The target is the tRNA threonylcarbamoyladenosine biosynthesis protein TsaE from the Parcubacteria group.

Target sequence: MSRFFKIQSDSGNFTRQLGRRFASLVSQRSFFREPSVVFLKGDLGSGKTTFVLGFLRYFGIKPVAASPTFVILKSYKVKSRKYKVDKIHHLDAYRLKSKKDLNVLGFDEILKNPRNIILIEWPERIKGLPARLAEAPAKRAGRHGSGVRGRILINFFHGPKENERTIVIEM

Starting minibinder sequence: MSLFSEDMSEEDAKALLKFLKALLLLREGSKFIAYVKEPGDPEPFKIENKEDAEEWYRRWRERRARR

This is the structural model for those sequences.
């Protein structure tokens, strides 16, 4: 049975702060062979984007508030060398038409840099995405069997009241 | 931090403890409850305050020392 953290919150500001503190946690990881990949699952308005904004703020990144309506992948260079992170890539797969769009965006190259962090909203809309991530690095690294490294799943759920959220982090 | 390892390193456990404490500190006035489910435990461990987070870490260390 997998280890998980279940967090209950009644504030959108807290969801942003959770993202900020989670970025600190992820930034301290070893960067040997694979980037850190964070899957963000949840219904519209469940807090995924708020979490991402908090995450980026930890690195001093303030994305433009106006939504670029046609951009599926946004990449941010981490300027300070004190973080062991090169770039943060935010993929919003909600409007992804096909897996081939990832190839055009250079997603395979992004996955080759172990100092990248990749935040993927709506990963379930990308057929085969989990298999691609699990298959290549684990097979090449692993005679040890535990499998995929650098992958984190976060589920966002609405609570009974409008501002309530339940956030489950699986590790 | 290993996504699929049942045997979390002490470095990862300390980082998680620090993460939980930071959230508890930043949360004054808002409801916050964390649950940590370890492999093999029948029930999640409930964390509502700093003392709970430290007790979780103490139990984790004791379990590791027995191995």

All structures and binding outcomes here are computational predictions, and none comes from an assay.

The first step makes the binder mutant Phe19His, Ala22Ser; predicted target binding is greatly diminished. In the starting design, Phe19 on the first helix lies against target Leu18, Arg21, Phe22 and Leu25, while Ala22 rests on target Arg21. The variant cannot be placed reliably on the target. A smaller, more polar histidine probably suits this largely hydrophobic patch poorly, though the two changes are not separated. The starting sequence remains the working design.

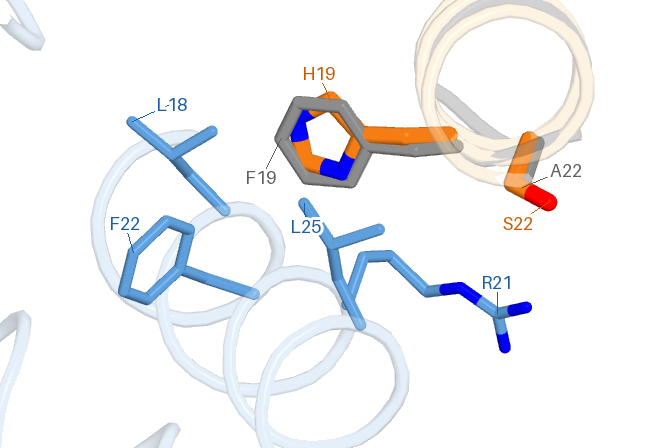
Phe19His and Ala22Ser are overlaid on the earlier pose near target Leu18, Arg21, Phe22 and Leu25, with old side chains gray, new ones orange and target residues blue. Each close-up shows one of several predicted models, with close polar atoms joined by dashes; the text counts only contacts that most of the models share.

In the Lys31Asn, Ile33Tyr variant, the modelled interaction with the target is roughly preserved. Loop residue 31 loses its backbone hydrogen bond to target Asp10. On the binder's strand, residue 33 trades a backbone hydrogen bond with target Gln8 for packing against it, and binder Leu26 leaves target Arg21. The new packing may offset the losses. Neither change is kept.

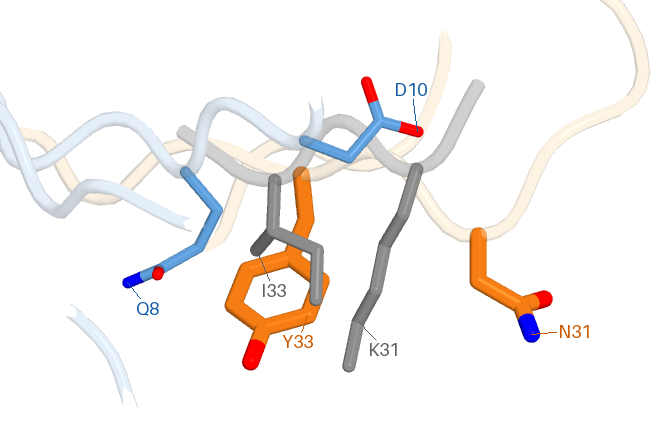
Ile33Tyr and Lys31Asn are shown with target Gln8 and Asp10.

The model says Phe19His, Leu23Val and Lys31Gln together severely weaken the interface. Beforehand, binder Leu23 packs beside Phe19 against target Phe14, Leu18 and Arg21, and the Lys31 backbone bonds to target Asp10. Afterward, no dependable bound arrangement emerges. Phe19His is common to both collapses and is the leading suspect. The changes are dropped.

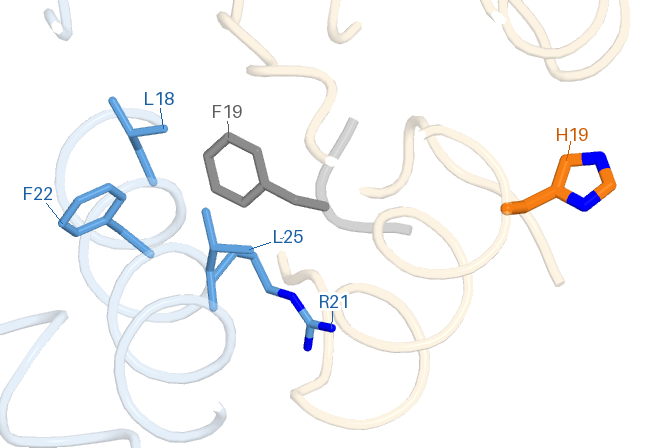
Phe19His is overlaid on the earlier pose beside target Leu18, Arg21, Phe22 and Leu25.

With Ala22Ser and Arg27Lys, the binder is predicted to hold the target more firmly. Loop residue Arg27 only grazes target Phe14, whereas Lys27 packs against it and forms a salt bridge with target Asp10. Ser22 has less contact with target Arg21 than alanine has. Elsewhere, binder Pro44 meets target Phe4, and binder Phe32 leaves target Ile7. The lysine contacts offer a plausible but unisolated explanation, and the tolerance of Ser22 further implicates His19 in the first step. This becomes the working design.

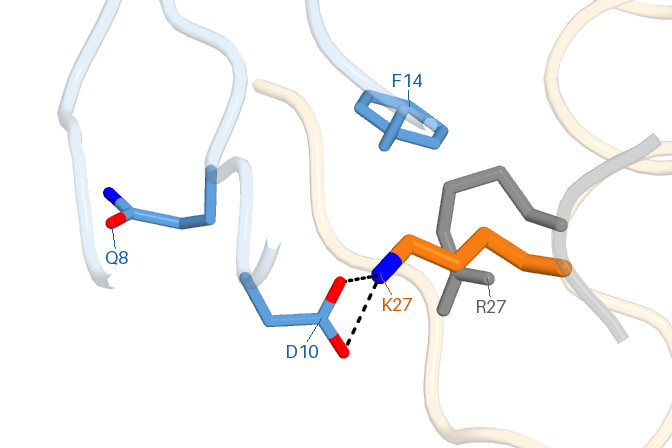
Arg27Lys is shown with target Gln8, Asp10 and Phe14.

The next mutant is Leu3Phe, Leu16Val, Ile33Ala; computed target binding is enhanced. Leu3, in the binder's N-terminal loop, has no lasting contact, but the larger Phe3 reaches target Arg29 and Met171. On the first helix, Val16 retains target Phe5 and gives up target Leu25. Residue 33 only skims target Lys6, Ile7 and Gln8 in either form. Binder Ala15 and Phe32 gain packing with target Gln28 and Phe14, respectively. The added aromatic surface may help, but the credit belongs to the set, and all three changes are carried forward.

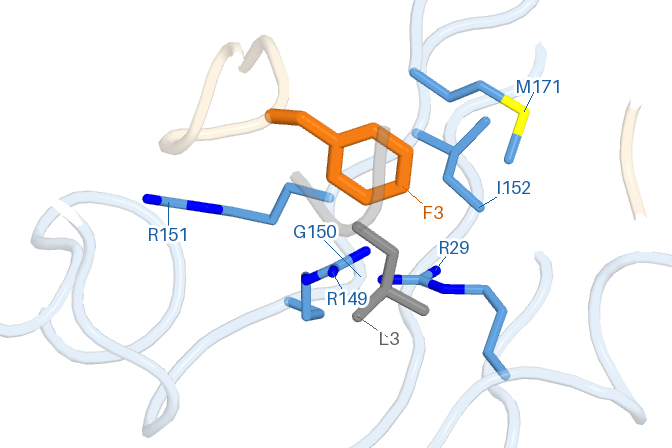
Leu3Phe is shown with the old binder overlaid on the new pose, near target residues including Arg29, Ile152 and Met171.

In the Leu24Ala, Glu51Asp variant, the predicted interaction is about the same. These positions, on the binder's first and second helices, make no persistent target contact before or after, which probably explains the indifference. The working design stands.

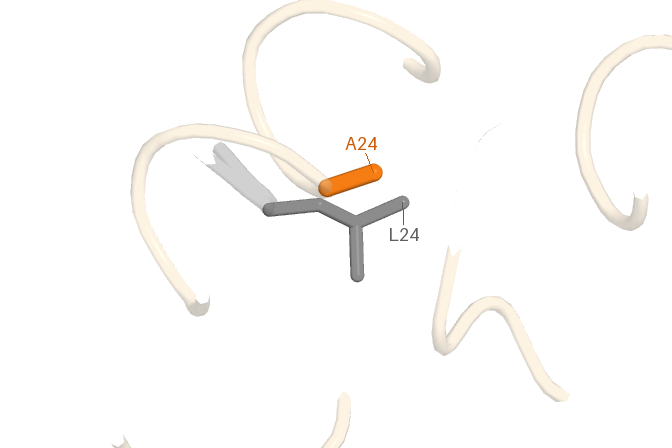
Leu24Ala is shown with no target residue near enough to draw.

The model says Lys37Glu with Trp60Asp weakens the interface. Strand residue 37 keeps its backbone bond and packing with target Phe4 and adds a salt bridge to target Lys6. On the second helix, Asp60 forms a salt bridge with target Arg3, which tryptophan only brushes. That arginine also gains binder Val36 as a packing partner, loses binder Met8 and sits close to the like-charged binder Arg63. Repulsion, or loss of a bulky residue supporting the fold, may outweigh the new salt bridges. Both changes are discarded.

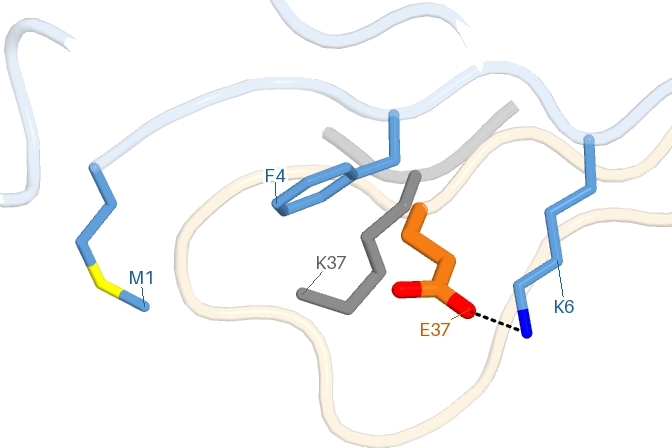
Lys37Glu is shown with target Met1, Phe4 and Lys6.

With Tyr35Glu and Glu51Asp, the binder is expected to hold the target about as firmly. Strand residue 35 stops packing against target Lys6 but keeps their backbone hydrogen bond, and Asp51 stays out of contact. Binder Ala33 and Ala34 settle against target Gln8 and Ile7, perhaps compensating. The pair is not adopted.

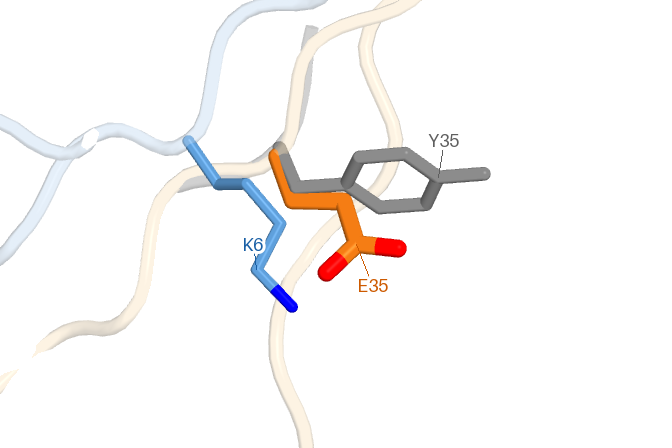
Tyr35Glu is shown beside target Lys6.

Tyr35Glu follows as a single mutant; predicted target binding is preserved. Again the backbone bond to target Lys6 survives removal of the ring, and binder Ala33 gains packing with target Gln8. This suggests that strand pairing matters more here than the aromatic side chain. The working design keeps Tyr35.

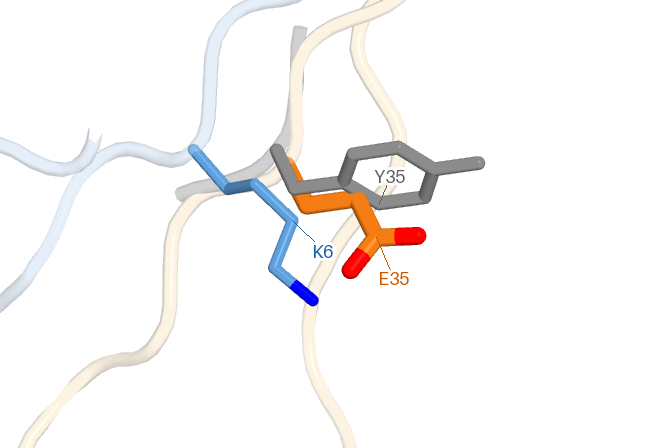
Tyr35Glu is drawn with target Lys6.

In the Arg63Lys variant, the computed interaction is essentially unchanged. Neither side chain at this second-helix position steadily touches the target, and the charge is conserved. A hydrogen bond appears from binder Asp12 to the backbone of target Ser30, without evident benefit. Arg63 stays.

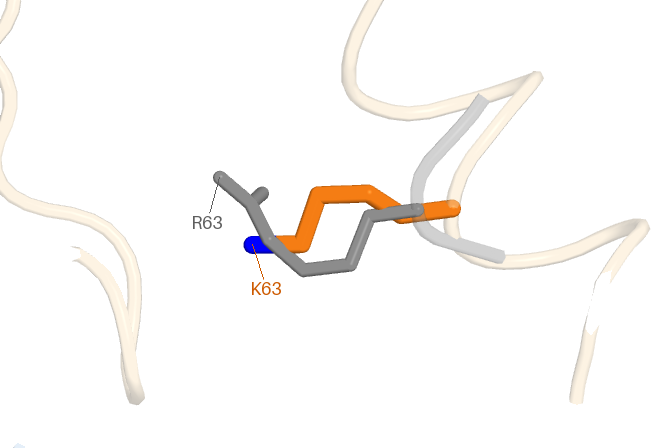
Arg63Lys is shown with no target residue within drawing range.

The model says Lys18Glu strengthens the interface. Lys18, on the first helix, only brushes target Gln28, and Glu18 has no stable contact, so the effect appears indirect. Binder Ser9 and Asp12 gain hydrogen bonds to target Ser30, and binder Leu25 packs against target Arg21, while binder Phe32 loses target Phe14. A negative charge may better suit a target surface bearing Arg21 and Arg29. The change joins the working design.

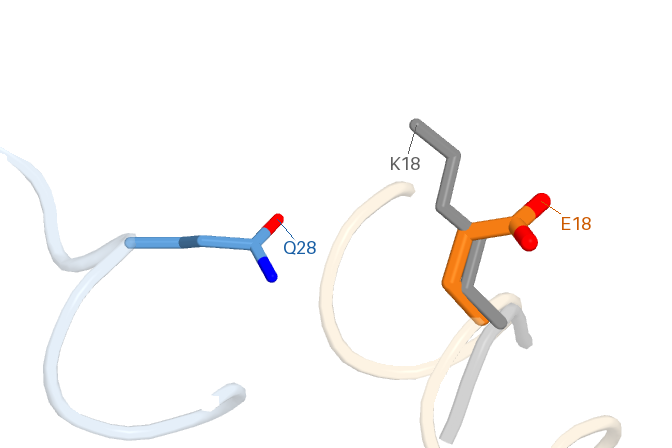
Lys18Glu is shown with target Gln28.

With Glu6Asp and Glu28Lys, the binder is predicted to hold the target less firmly. Neither loop position has a lasting target contact in either form. Yet binder Leu25 loses target Arg21, binder Leu26 loses target Leu18, and the bond between the backbones of binder Lys31 and target Asp10 disappears. The damage seems to act at a distance, and the pair is rejected.

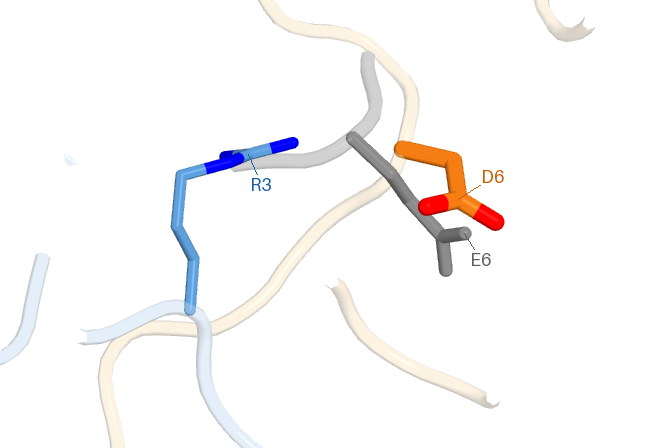
Glu6Asp is shown with target Arg3.

The next mutant carries Glu28Lys alone; modelled target binding is diminished. Residue 28 still makes no steady contact, but the binder shifts. Its Leu23 gains target Leu18 and Arg21, and its Lys27 bridges to target Asp10, while its Ser9, Phe19 and Leu25 lose target Ser30, Phe5 and Arg21, respectively. This reversal is thus harmful without Glu6Asp, possibly because added positive charge is unwelcome near the target's basic residues. Glu28 is retained.

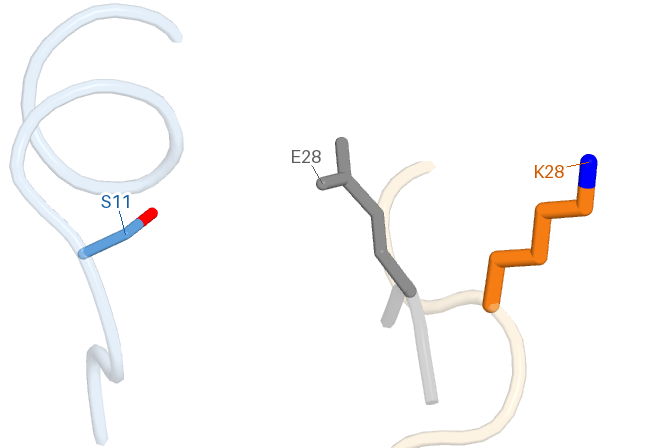
Glu28Lys is shown with target Ser11.

In the Ser2Gly, Ser30Ala, Lys31Glu variant, the predicted interaction is weakened. Binder Lys31 packs against target Asp10 and bonds to it through the backbone; Glu31 does neither. The two binder serines' faint contacts, with target Met171 and target Ser9 through Ser11, also vanish, and packing along the first helix rearranges. Since Asn31 is tolerated in an earlier combination, repulsion between glutamate and target Asp10 is a reasonable guess, although the other changes may contribute. None is kept.

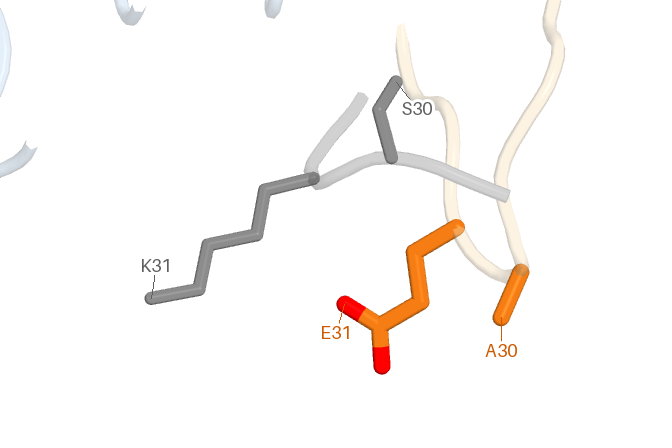
Lys31Glu and Ser30Ala are shown with the old binder overlaid on the new pose and no target residue near enough to draw.

The model says Arg63Lys, now on the design carrying Glu18, leaves the interface intact. The position again lacks any regular target contact, consistent with its earlier neutrality. The working design is unchanged.

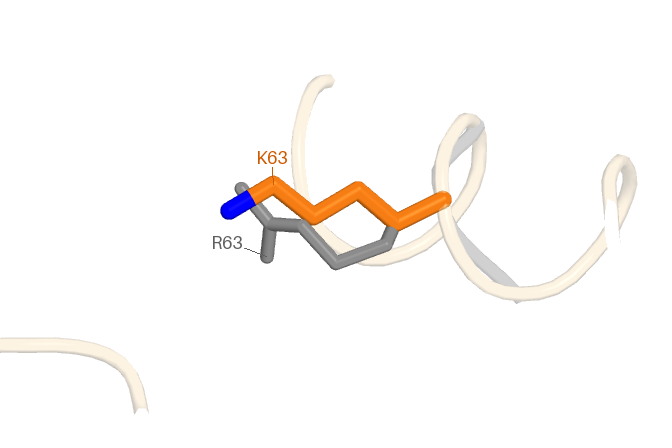
Arg63Lys is shown without any nearby target residue.

With Phe19Gln, Glu38Gln and Pro39Ala, the binder is expected to hold the target far less firmly. In the working design, Phe19 nestles among target Phe5, Leu18, Arg21, Phe22 and Leu25. In the loop after the binder's strand, Glu38 forms a salt bridge with target Arg3, and Pro39 lies against target Met1 and Arg3. The variant yields no trustworthy complex. This fits a need for a hydrophobic ring at position 19, but removing the loop's charge and proline could also matter. All three are dropped.

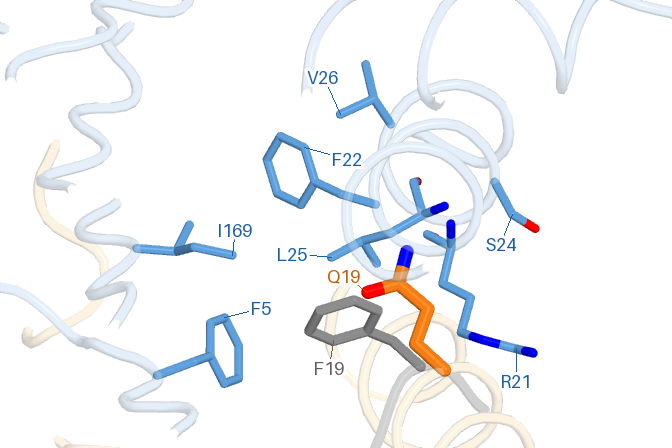
Phe19Gln is overlaid on the earlier pose among target residues including Phe5, Arg21, Phe22 and Leu25.

The next mutant is Leu25Glu, Ala33Tyr, Pro44Met; computed target binding is diminished. Binder Glu25 loses leucine's packing against target Arg21 and forms no salt bridge in return. Tyr33 again exchanges a backbone bond with target Gln8 for packing, and loop residue Met44 makes fuller contact with target Phe4. Binder Phe19, Leu23 and Leu26 lose target Phe5, Ile7 and Leu18, respectively, although Leu23 and Lys27 gain other contacts. Tyr33 is tolerated in an earlier combination, so disturbed helix packing may be the larger cost. The set is rejected.

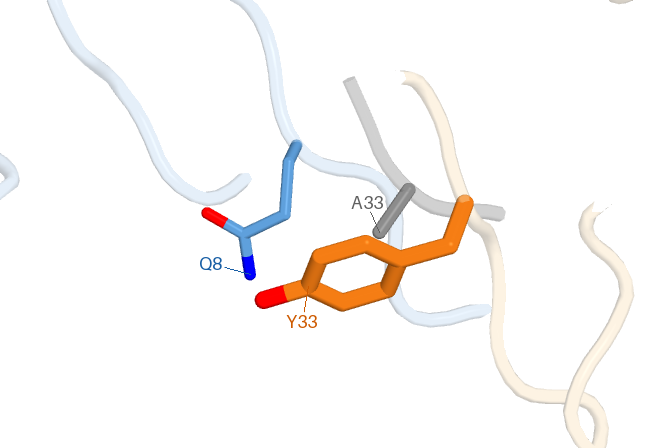
Ala33Tyr is shown with target Gln8.

In the Glu51Asp variant, the predicted interaction is preserved. Shortening this second-helix side chain keeps its charge and neither makes nor breaks a target contact, in line with both earlier steps that include it. The change is not taken up.

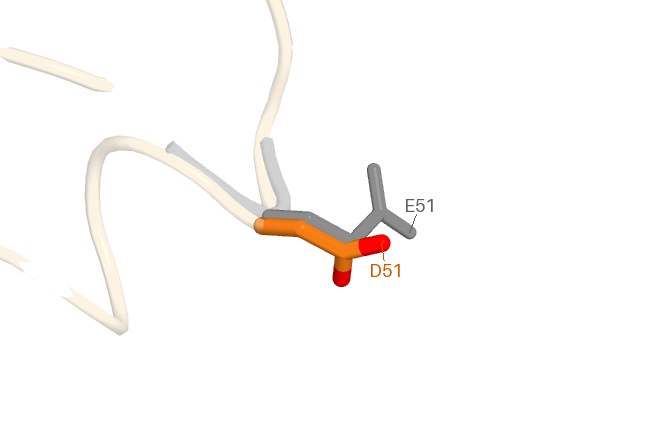
Glu51Asp is shown with no target residue close enough to draw.

The best design overall is the one reached with Lys18Glu, which also carries Leu3Phe, Leu16Val, Ala22Ser, Arg27Lys and Ile33Ala. It is predicted to bind far better than the start, with a confidently modelled interface.

Final sequence: MSFFSEDMSEEDAKAVLEFLKSLLLLKEGSKFAAYVKEPGDPEPFKIENKEDAEEWYRRWRERRARR

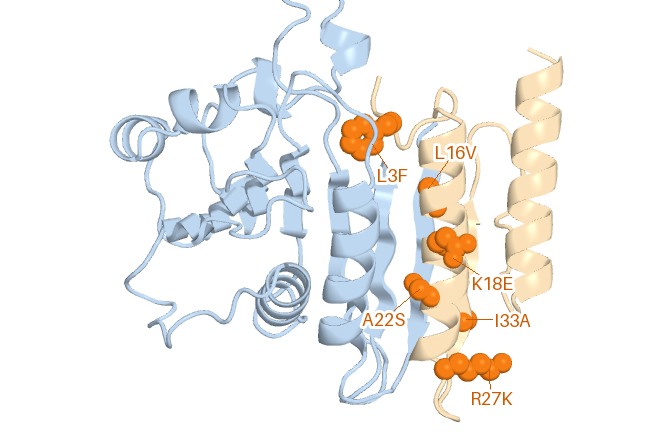
The whole final complex is shown with the target pale blue, the binder pale orange and side chains that differ from the start as orange spheres.

The predictions favor a binder that lays a hydrophobic helix face against the target's Phe5, Ile7 and helical residues from Phe14 to Leu25. Binder Phe19 is central, supported by aliphatic side chains at positions 16, 20, 23, 25 and 26. Alongside, binder residues 31, 33, 35 and 37 pair through their backbones with target Asp10, Gln8, Lys6 and Phe4. Side chains there seem freer: alanine serves at 33, and tyrosine or glutamate at 35. At the edges, the favored design has aromatic residues at 3 and 4 against target Arg29, Ile152 and Met171, small polar residues at 9 and 12 for target Ser30, and Glu38 and Pro39 against target Arg3. Lys27 arrives in a favorable pair, though its salt bridge does not persist in the final model.

The predictions also prefer glutamate to lysine at binder positions 18 and 28, even without direct contact. They disfavor the combinations containing Glu25, Glu31, or Glu37 with Asp60, so extra negative charge is no general remedy. Above all, they argue against a polar replacement for binder Phe19, since every variant containing one loses its reliably modelled complex.